Our target is a lipoprotein from Cytophaga.

Here is its sequence: MRYSRLAILFLFVGLLLSCRSAKQKRAKENNKQLKTVTKGNNHESTEKADKVITEARSYIGTPYKFGGTSRAGMDCSGLMLLCFKEVNIQLPRTSAEQSNAGTAIKYSDLKPGDMVFFTDKKGGSKVVHAGLVSIVKGPRDVKFIHSSTKLGVVESDLYVSYYESILIKARRVL

And here is the starting minibinder: DEEKELWRLLIEIAKAIRAGDDARFSEAFAKYKEVAEKSPDPEWEEVVDFFENYKKYTKEQLEKLFANIERLAAQ

Predicted complex (target, then binder):
């Protein structure tokens, strides 16, 4: 009777300690795996955005040319088409068609690599211009790269009075 | 007309930046902003943003951007 009580006690304590350790280890591994998968998806999306923006920055100073799609000159939608080609995304040729690509984005949710679209006048609904979000420092501190008719390819503030007044769409394809 | 004056001032600003002449830049840019405020074309405001932040660009990028301005001014 003395040996069997000691054997049961040691077996019971060993089983409880082993079960607790395995349960903690499995929970820790699952949390690590979930974080790795989430970080991996964010890293891939951020990496594609960085490639598109790096390509866009390489075009700064390129003159504006209606219908252009080269370093000799480009229009707003030609710039978008060239930049997204670097990540194997074929955009439509026109800014109006590009404005229907991917997912609609609220302006408060803008991220680098998103596309922004503009009308020709305050209160208008026709898409006539496009740009690539390059920097987001805050909800009203956003920069975009586009082909300006006066400057060529340049990086501008989205929330200057002019561009804010004619901003009508944002899209995400990355 | 005001559009010709705006183009002339853009050329003056570009020259001042190339020369590293901060006083000439400040004077020409202040005059540009005054004339642009009166313009019916608000797109001239984008050019204000560019010159307020021009130092973010490389010398090579600035020369390309200035060449674009000079080409349009000659038309």
């Amino acid at each position: 009777m003395r040996y069997s009580r000691l054997a049961i006690l040691f077996l019971f304590v060993g089983l409880l300690l082993s079960c607790r350790s395995a349960k903690q280890k499995r929970a820790k591994e699952n949390n690590k795996q979930l974080k790795t998968v989430t970080k991996g998806n964010n890293h891939e999306s951020t990496e594609k955005a960085d490639k598109v923006i790096t390509e866009a920055r390489s075009y700064i100073g390129t003159p504006y040319k209606f219908g252009g799609t080269s370093r000799a000159g480009m229009d707003c939608s030609g710039l978008m088409l060239l930049c997204f080609k670097e990540v194997n995304i074929q955009l439509p040729r026109t800014s109006a068609e590009q404005s229907n690509a991917g997912t609609a984005i609220k302006y408060s949710d803008l991220k680098p690599g998103d596309m922004v679209f503009f009308t020709d006048k305050k209160g208008g609904s026709k898409v006539v211009h496009a740009g690539l979000v390059s920097i987001v420092k805050g909800p009203r501190d956003v920069k975009f790269i586009h082909s300006s008719t006066k400057l060529g390819v340049v990086e501008s503030d989205l929330y200057v009075s002019y561009y804010e007044s004619i901003l009508i769409k944002a899209r995400r394809v990355l | 007309d005001e559009e010709k004056e705006l183009w002339r001032l853009l050329i003056e600003i570009a020259k001042a930046i190339r020369a590293g002449d901060d006083a000439r830049f400040s004077e020409a840019f202040a005059k540009y902003k005054e004339v642009a405020e009166k313009s019916p074309d608000p797109e001239w405001e984008e050019v204000v943003d560019f010159f307020e932040n021009y130092k973010k660009y490389t010398k090579e990028q600035l020369e390309k951007l200035f060449a674009n301005i000079e080409r349009l001014a000659a038309q």

The structures and binding effects that follow may be plausible, but all are computed, not measured.

We begin with L65I, in the binder's fourth helix, where Leu65 rests against the target's Gly61 and Leu151. This variant is predicted to bind more strongly than the starting design, and it becomes our working design. Ile65 meets the target's Leu151 and Val154. Elsewhere, the binder's Val47 settles against target Lys150 and Leu151, while its neighbours lose some contacts. Isoleucine branches closer to the backbone than leucine, and that shape may suit this hydrophobic patch.

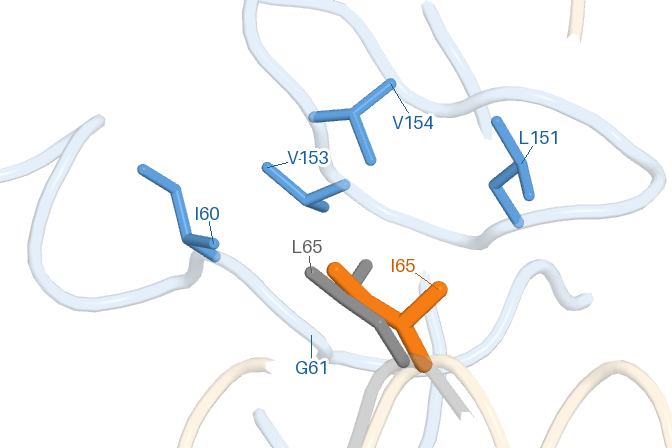
L65I, with the old side chain gray, the new one orange, and target residues including Gly61, Leu151 and Val154 blue. Only one of the repeated predictions is pictured each time, with dashes for its possible hydrogen bonds; the description keeps to bonds found in a majority of the models.

Next come W7Y and D49N together. Trp7, in the binder's first helix, leans on the target's Lys150, while Asp49, in the third, sits near the like-charged target Asp157. For predicted binding, the pair leaves us on par with the working design, so we keep neither. Tyr7 has no lasting contact, and Asn49 hydrogen-bonds to the side chain and backbone of Asp157. The effects could cancel, or both could be small.

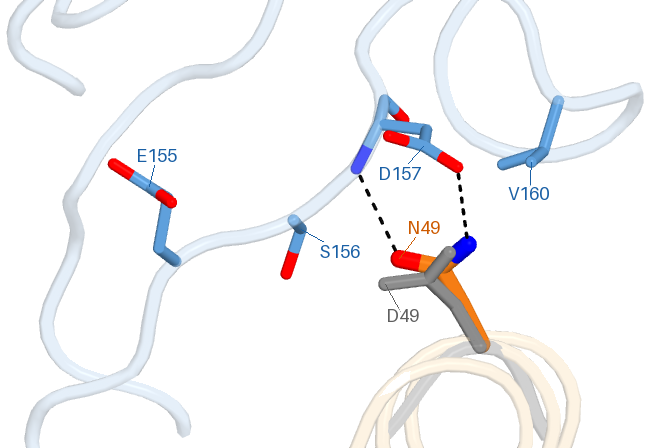
D49N beside the target's Ser156, Asp157 and Val160.

Now take K56Q, in the third helix. The binder's Lys56 forms a salt bridge with the target's Glu155 and hydrogen-bonds to its backbone. The prediction here: no change from the working design, which stays. Gln56 keeps the backbone bond without the salt bridge, and the binder's Asp49 picks up target Val160. The charge pairing therefore seems dispensable.

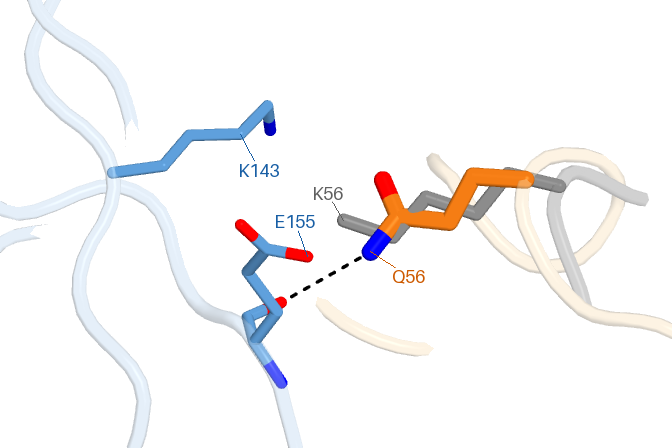
K56Q with the target's Lys143 and Glu155.

Another variant combines K56R, at that same Glu155 contact, with N68Q. Asn68, in the binder's fourth helix, hydrogen-bonds to the target backbone at Gly61 and Leu151 and lies against Pro63 and Leu151. The binder's modelled hold is weaker, and we drop both. The pose shifts, and Gln68 trades those bonds for one to the backbone of target Thr149. Arg56 keeps the salt bridge but approaches the target's positive Lys143. Either an overlong amide or charge repulsion could be responsible.

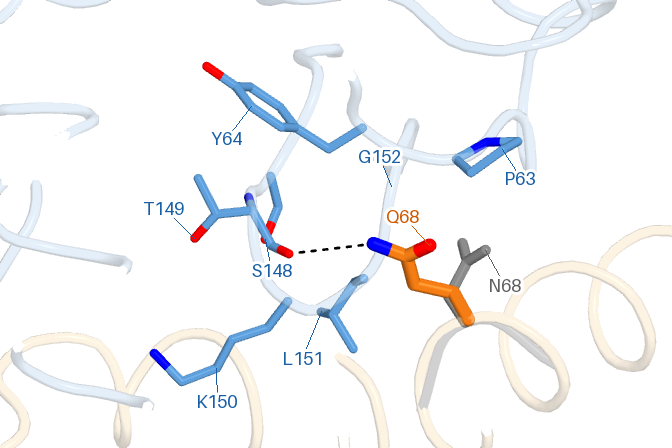
N68Q near the target's Pro63, Thr149 and Leu151, with the old binder laid onto the new pose.

What about E46L? Glu46, in the binder's third helix, hydrogen-bonds to the target's Ser148 and Tyr163 and touches Tyr162. The replacement is expected to leave affinity intact, and we keep glutamate. Leu46 lies against both tyrosines, so nonpolar contact may make up for the lost bonds.

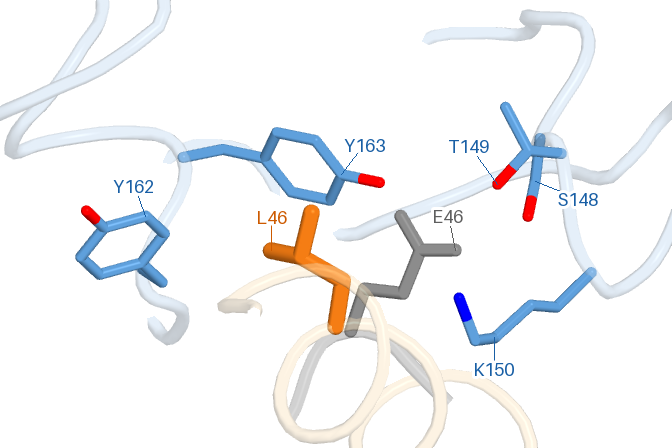
E46L among the target's Ser148, Tyr162 and Tyr163.

We turn to E43S with Q61I. The binder's Glu43, in the third helix, forms a salt bridge with target Lys150, and its Gln61, in the fourth, touches target Ile60. This variant is predicted to lose affinity and is set aside. Ser43 hydrogen-bonds to Lys150 and Ile61 still meets Ile60, but the binder's Asn68 lets go of target Leu151. That loss may matter, though we cannot assign it to either replacement.

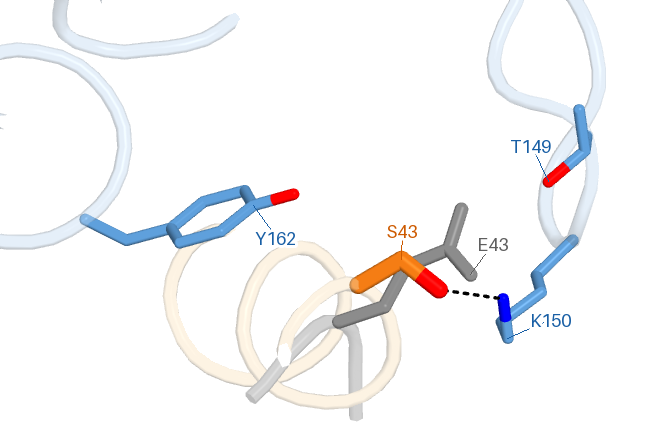
E43S near the target's Thr149, Lys150 and Tyr162.

Y57M takes us to a binder loop, where Tyr57 rests on the target's Ile60 and hydrogen-bonds to the Glu155 backbone. This variant is expected to bind far more weakly than the working design, so tyrosine stays. Met57 only grazes Ile60, and neighbouring Lys56 loses its links to Glu155, despite some new contacts elsewhere. The ring and its hydroxyl probably anchor this whole stretch.

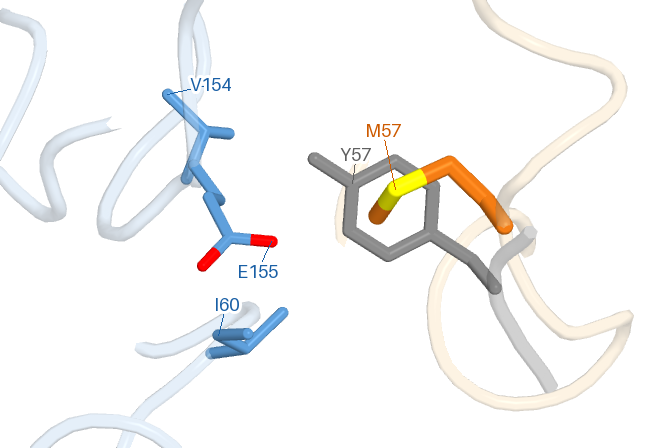
Y57M with the target's Ile60, Val154 and Glu155.

Now consider D49N alone, replacing the aspartate near the target's Asp157. In terms of modelled binding, it makes the binder neither better nor worse, and is not adopted. Asn49 again hydrogen-bonds to Asp157. Meanwhile, the binder's Glu45 gains a bond to the backbone of target Tyr162, and its Val47 leaves target Leu151. Perhaps the new hydrogen bonds merely replace ones to water.

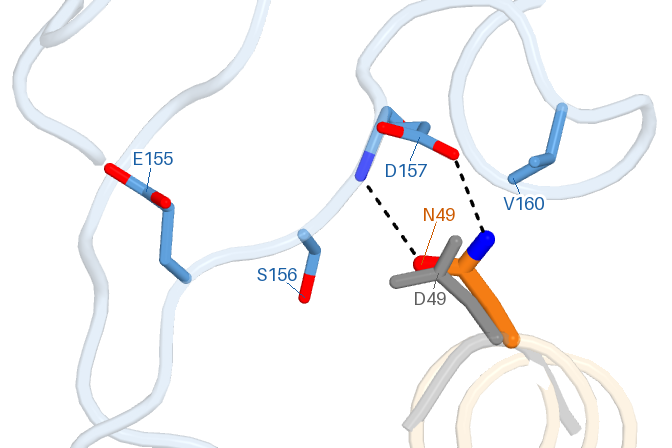
D49N near the target's Glu155, Asp157 and Val160.

E45Y changes a third-helix glutamate that has no stable target contact in the working design. The computed verdict: no change, so we keep Glu45. Tyr45 finds no steady partner either, which probably explains why the larger side chain adds nothing.

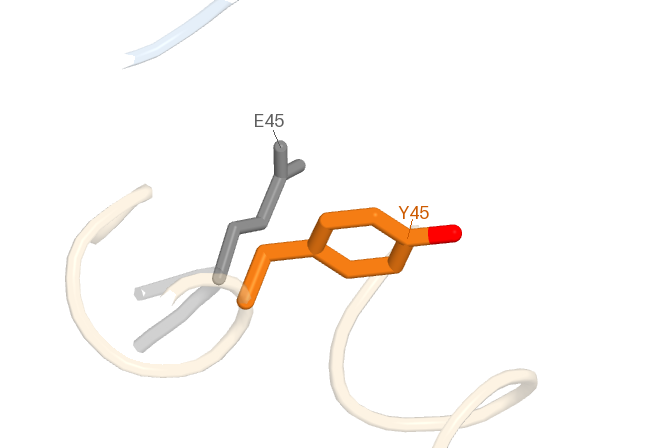
E45Y, with no target residue close enough to draw.

With E46V we return to the glutamate that bonds to the target's Ser148 and Tyr163. The binder's predicted hold is unchanged, as is our working design. Val46 contacts target Tyr162 and Tyr163, and the binder's Glu45 bonds to the Tyr162 backbone. As with leucine, these rings seem to accept a nonpolar neighbour.

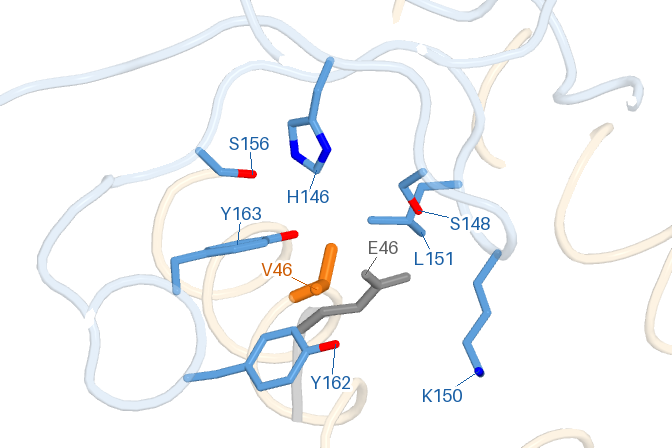
E46V among the target's Ser148, Tyr162 and Tyr163.

E43K reverses the charge of the binder residue paired with target Lys150. Affinity is expected to stay about the same, and we retain Glu43. Lys43 merely brushes the target's Thr149, Lys150 and Tyr162. This salt bridge, too, appears to contribute little.

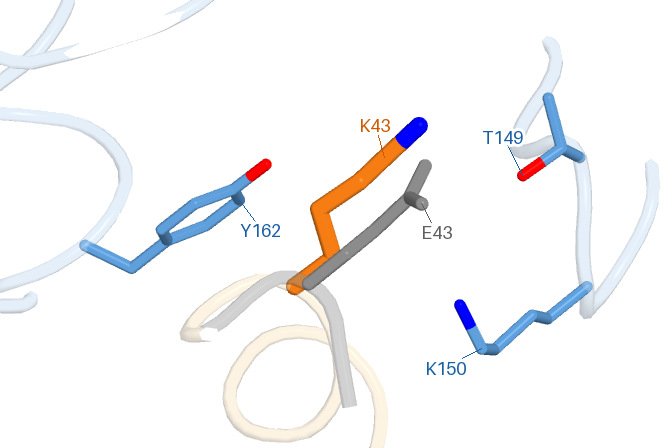
E43K beside the target's Thr149, Lys150 and Tyr162.

Next we have S26A with I65L. Ser26, in the binder's second helix, has no steady target contact, while Ile65 sits against target Leu151 and Val154. The variant loses predicted affinity, and neither replacement is kept. Ala26 finds no partner, and Leu65 keeps isoleucine's contacts while adding target Gly61. Our first variant points to leucine as the likely cause, and since it now reaches Val154 too, shape seems to matter more than simply touching that residue.

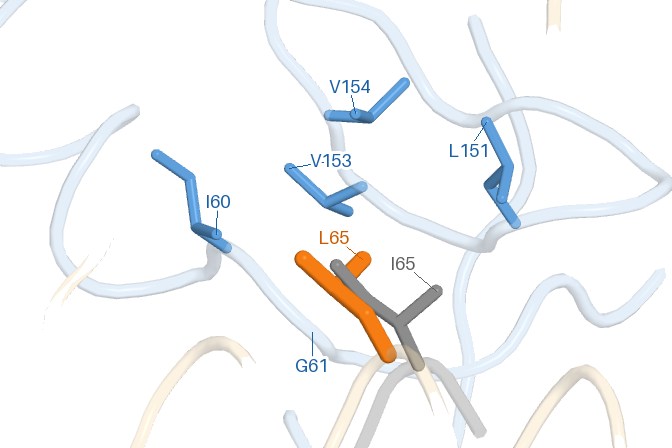
I65L against the target's Gly61, Leu151 and Val154.

I65F puts a ring in place of the same isoleucine, beside the target's Leu151 and Val154. This variant is predicted to show far weaker binding than the working design, so Ile65 remains. Phe65 additionally reaches target Ile60 and Gly61, but the binder's Ile69 loses Leu151. The ring may be too bulky to let the helix seat properly.

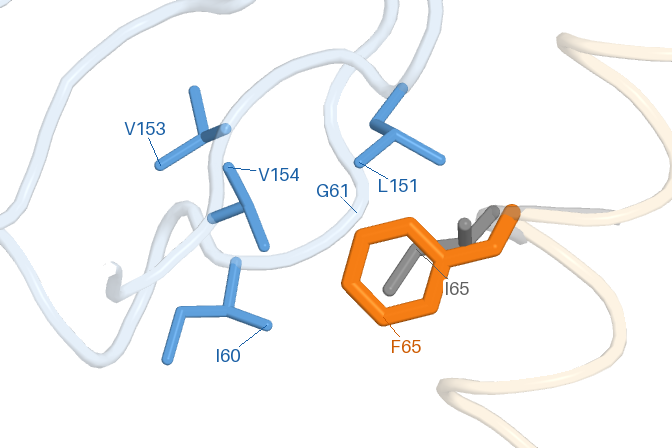
I65F among the target's Ile60, Gly61, Leu151 and Val154.

Now pair W7Y with V47Y. The binder's Trp7 touches target Lys150, and its Val47, in the third helix, touches both Lys150 and Leu151. For binding, the pair is expected to make the binder superior to the working design, and we carry both forward. Tyr7 only skims Lys150, whereas Tyr47 keeps valine's contacts and hydrogen-bonds to the Lys150 backbone. The binder's Glu43 loses its salt bridge, and its Ile65 leaves Leu151. The new backbone bond is a plausible reason, given that W7Y was part of a neutral variant, but no variant isolates V47Y.

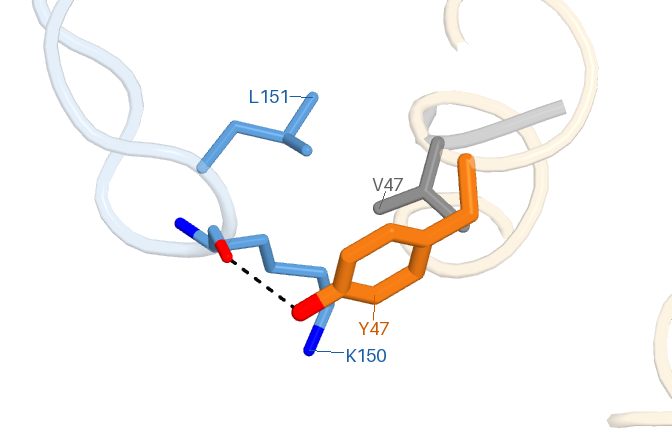
V47Y beside the target's Lys150 and Leu151.

On this background we revisit D49N. The binder's Asp49 now touches target Ser156 and bonds to the Asp157 backbone, still close to that residue's negative charge. The prediction: no change from the working design, so aspartate stays. Asn49 bonds to both the backbone and side chain of Asp157 and reaches target Val160. Once again, relieving the repulsion seems to buy little.

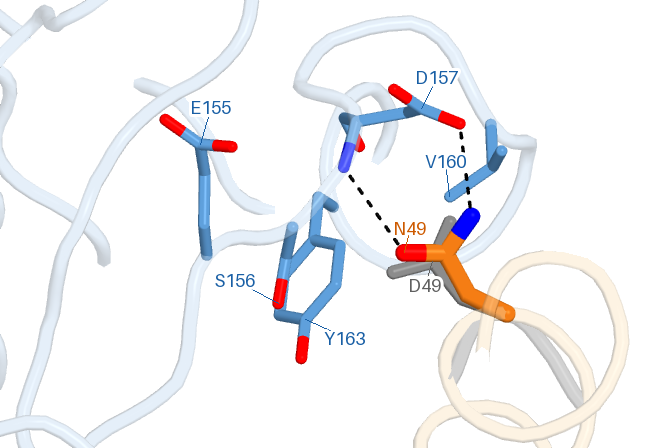
D49N with the target's Ser156, Asp157 and Val160.

The best design overall thus carries L65I, W7Y and V47Y. It is predicted to bind better than the start, with a confidently modelled interface.

Here is its sequence: DEEKELYRLLIEIAKAIRAGDDARFSEAFAKYKEVAEKSPDPEWEEYVDFFENYKKYTKEQLEKIFANIERLAAQ

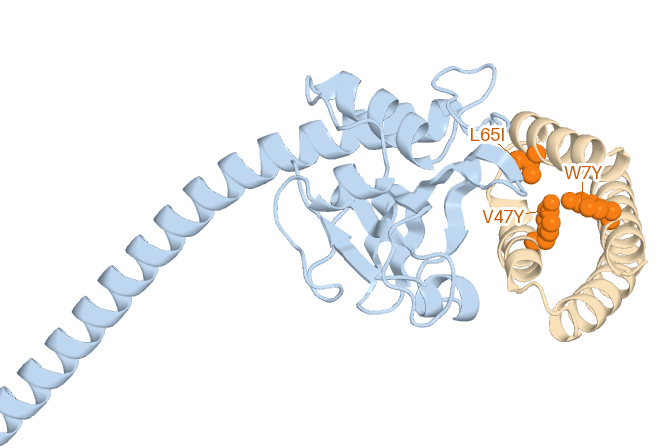
The final complex, with the target pale blue, the binder pale orange, and the W7Y, V47Y and L65I side chains as orange spheres.

So what does this target want? The predictions favor well-fitted side chains around its Ile60, Leu151 and Val154, together with hydrogen bonds to its backbone. On the binder, that means isoleucine at 65 and a tyrosine at 57 that spans target Ile60 and the Glu155 backbone. They also favor tyrosines at 7 and 47 as a pair, with Tyr47 reaching the backbone of target Lys150. The short amide of Asn68 looks worth keeping for its bonds to target Gly61 and Leu151, though that evidence comes from double replacements.

Charge seems to matter less. Binder positions 43, 45, 46, 49 and 56 each tolerate losing their original charge, without any predicted gain. What the predictions warn against most is phenylalanine at 65 and methionine at 57, followed by leucine at 65 and the pairs K56R with N68Q and E43S with Q61I.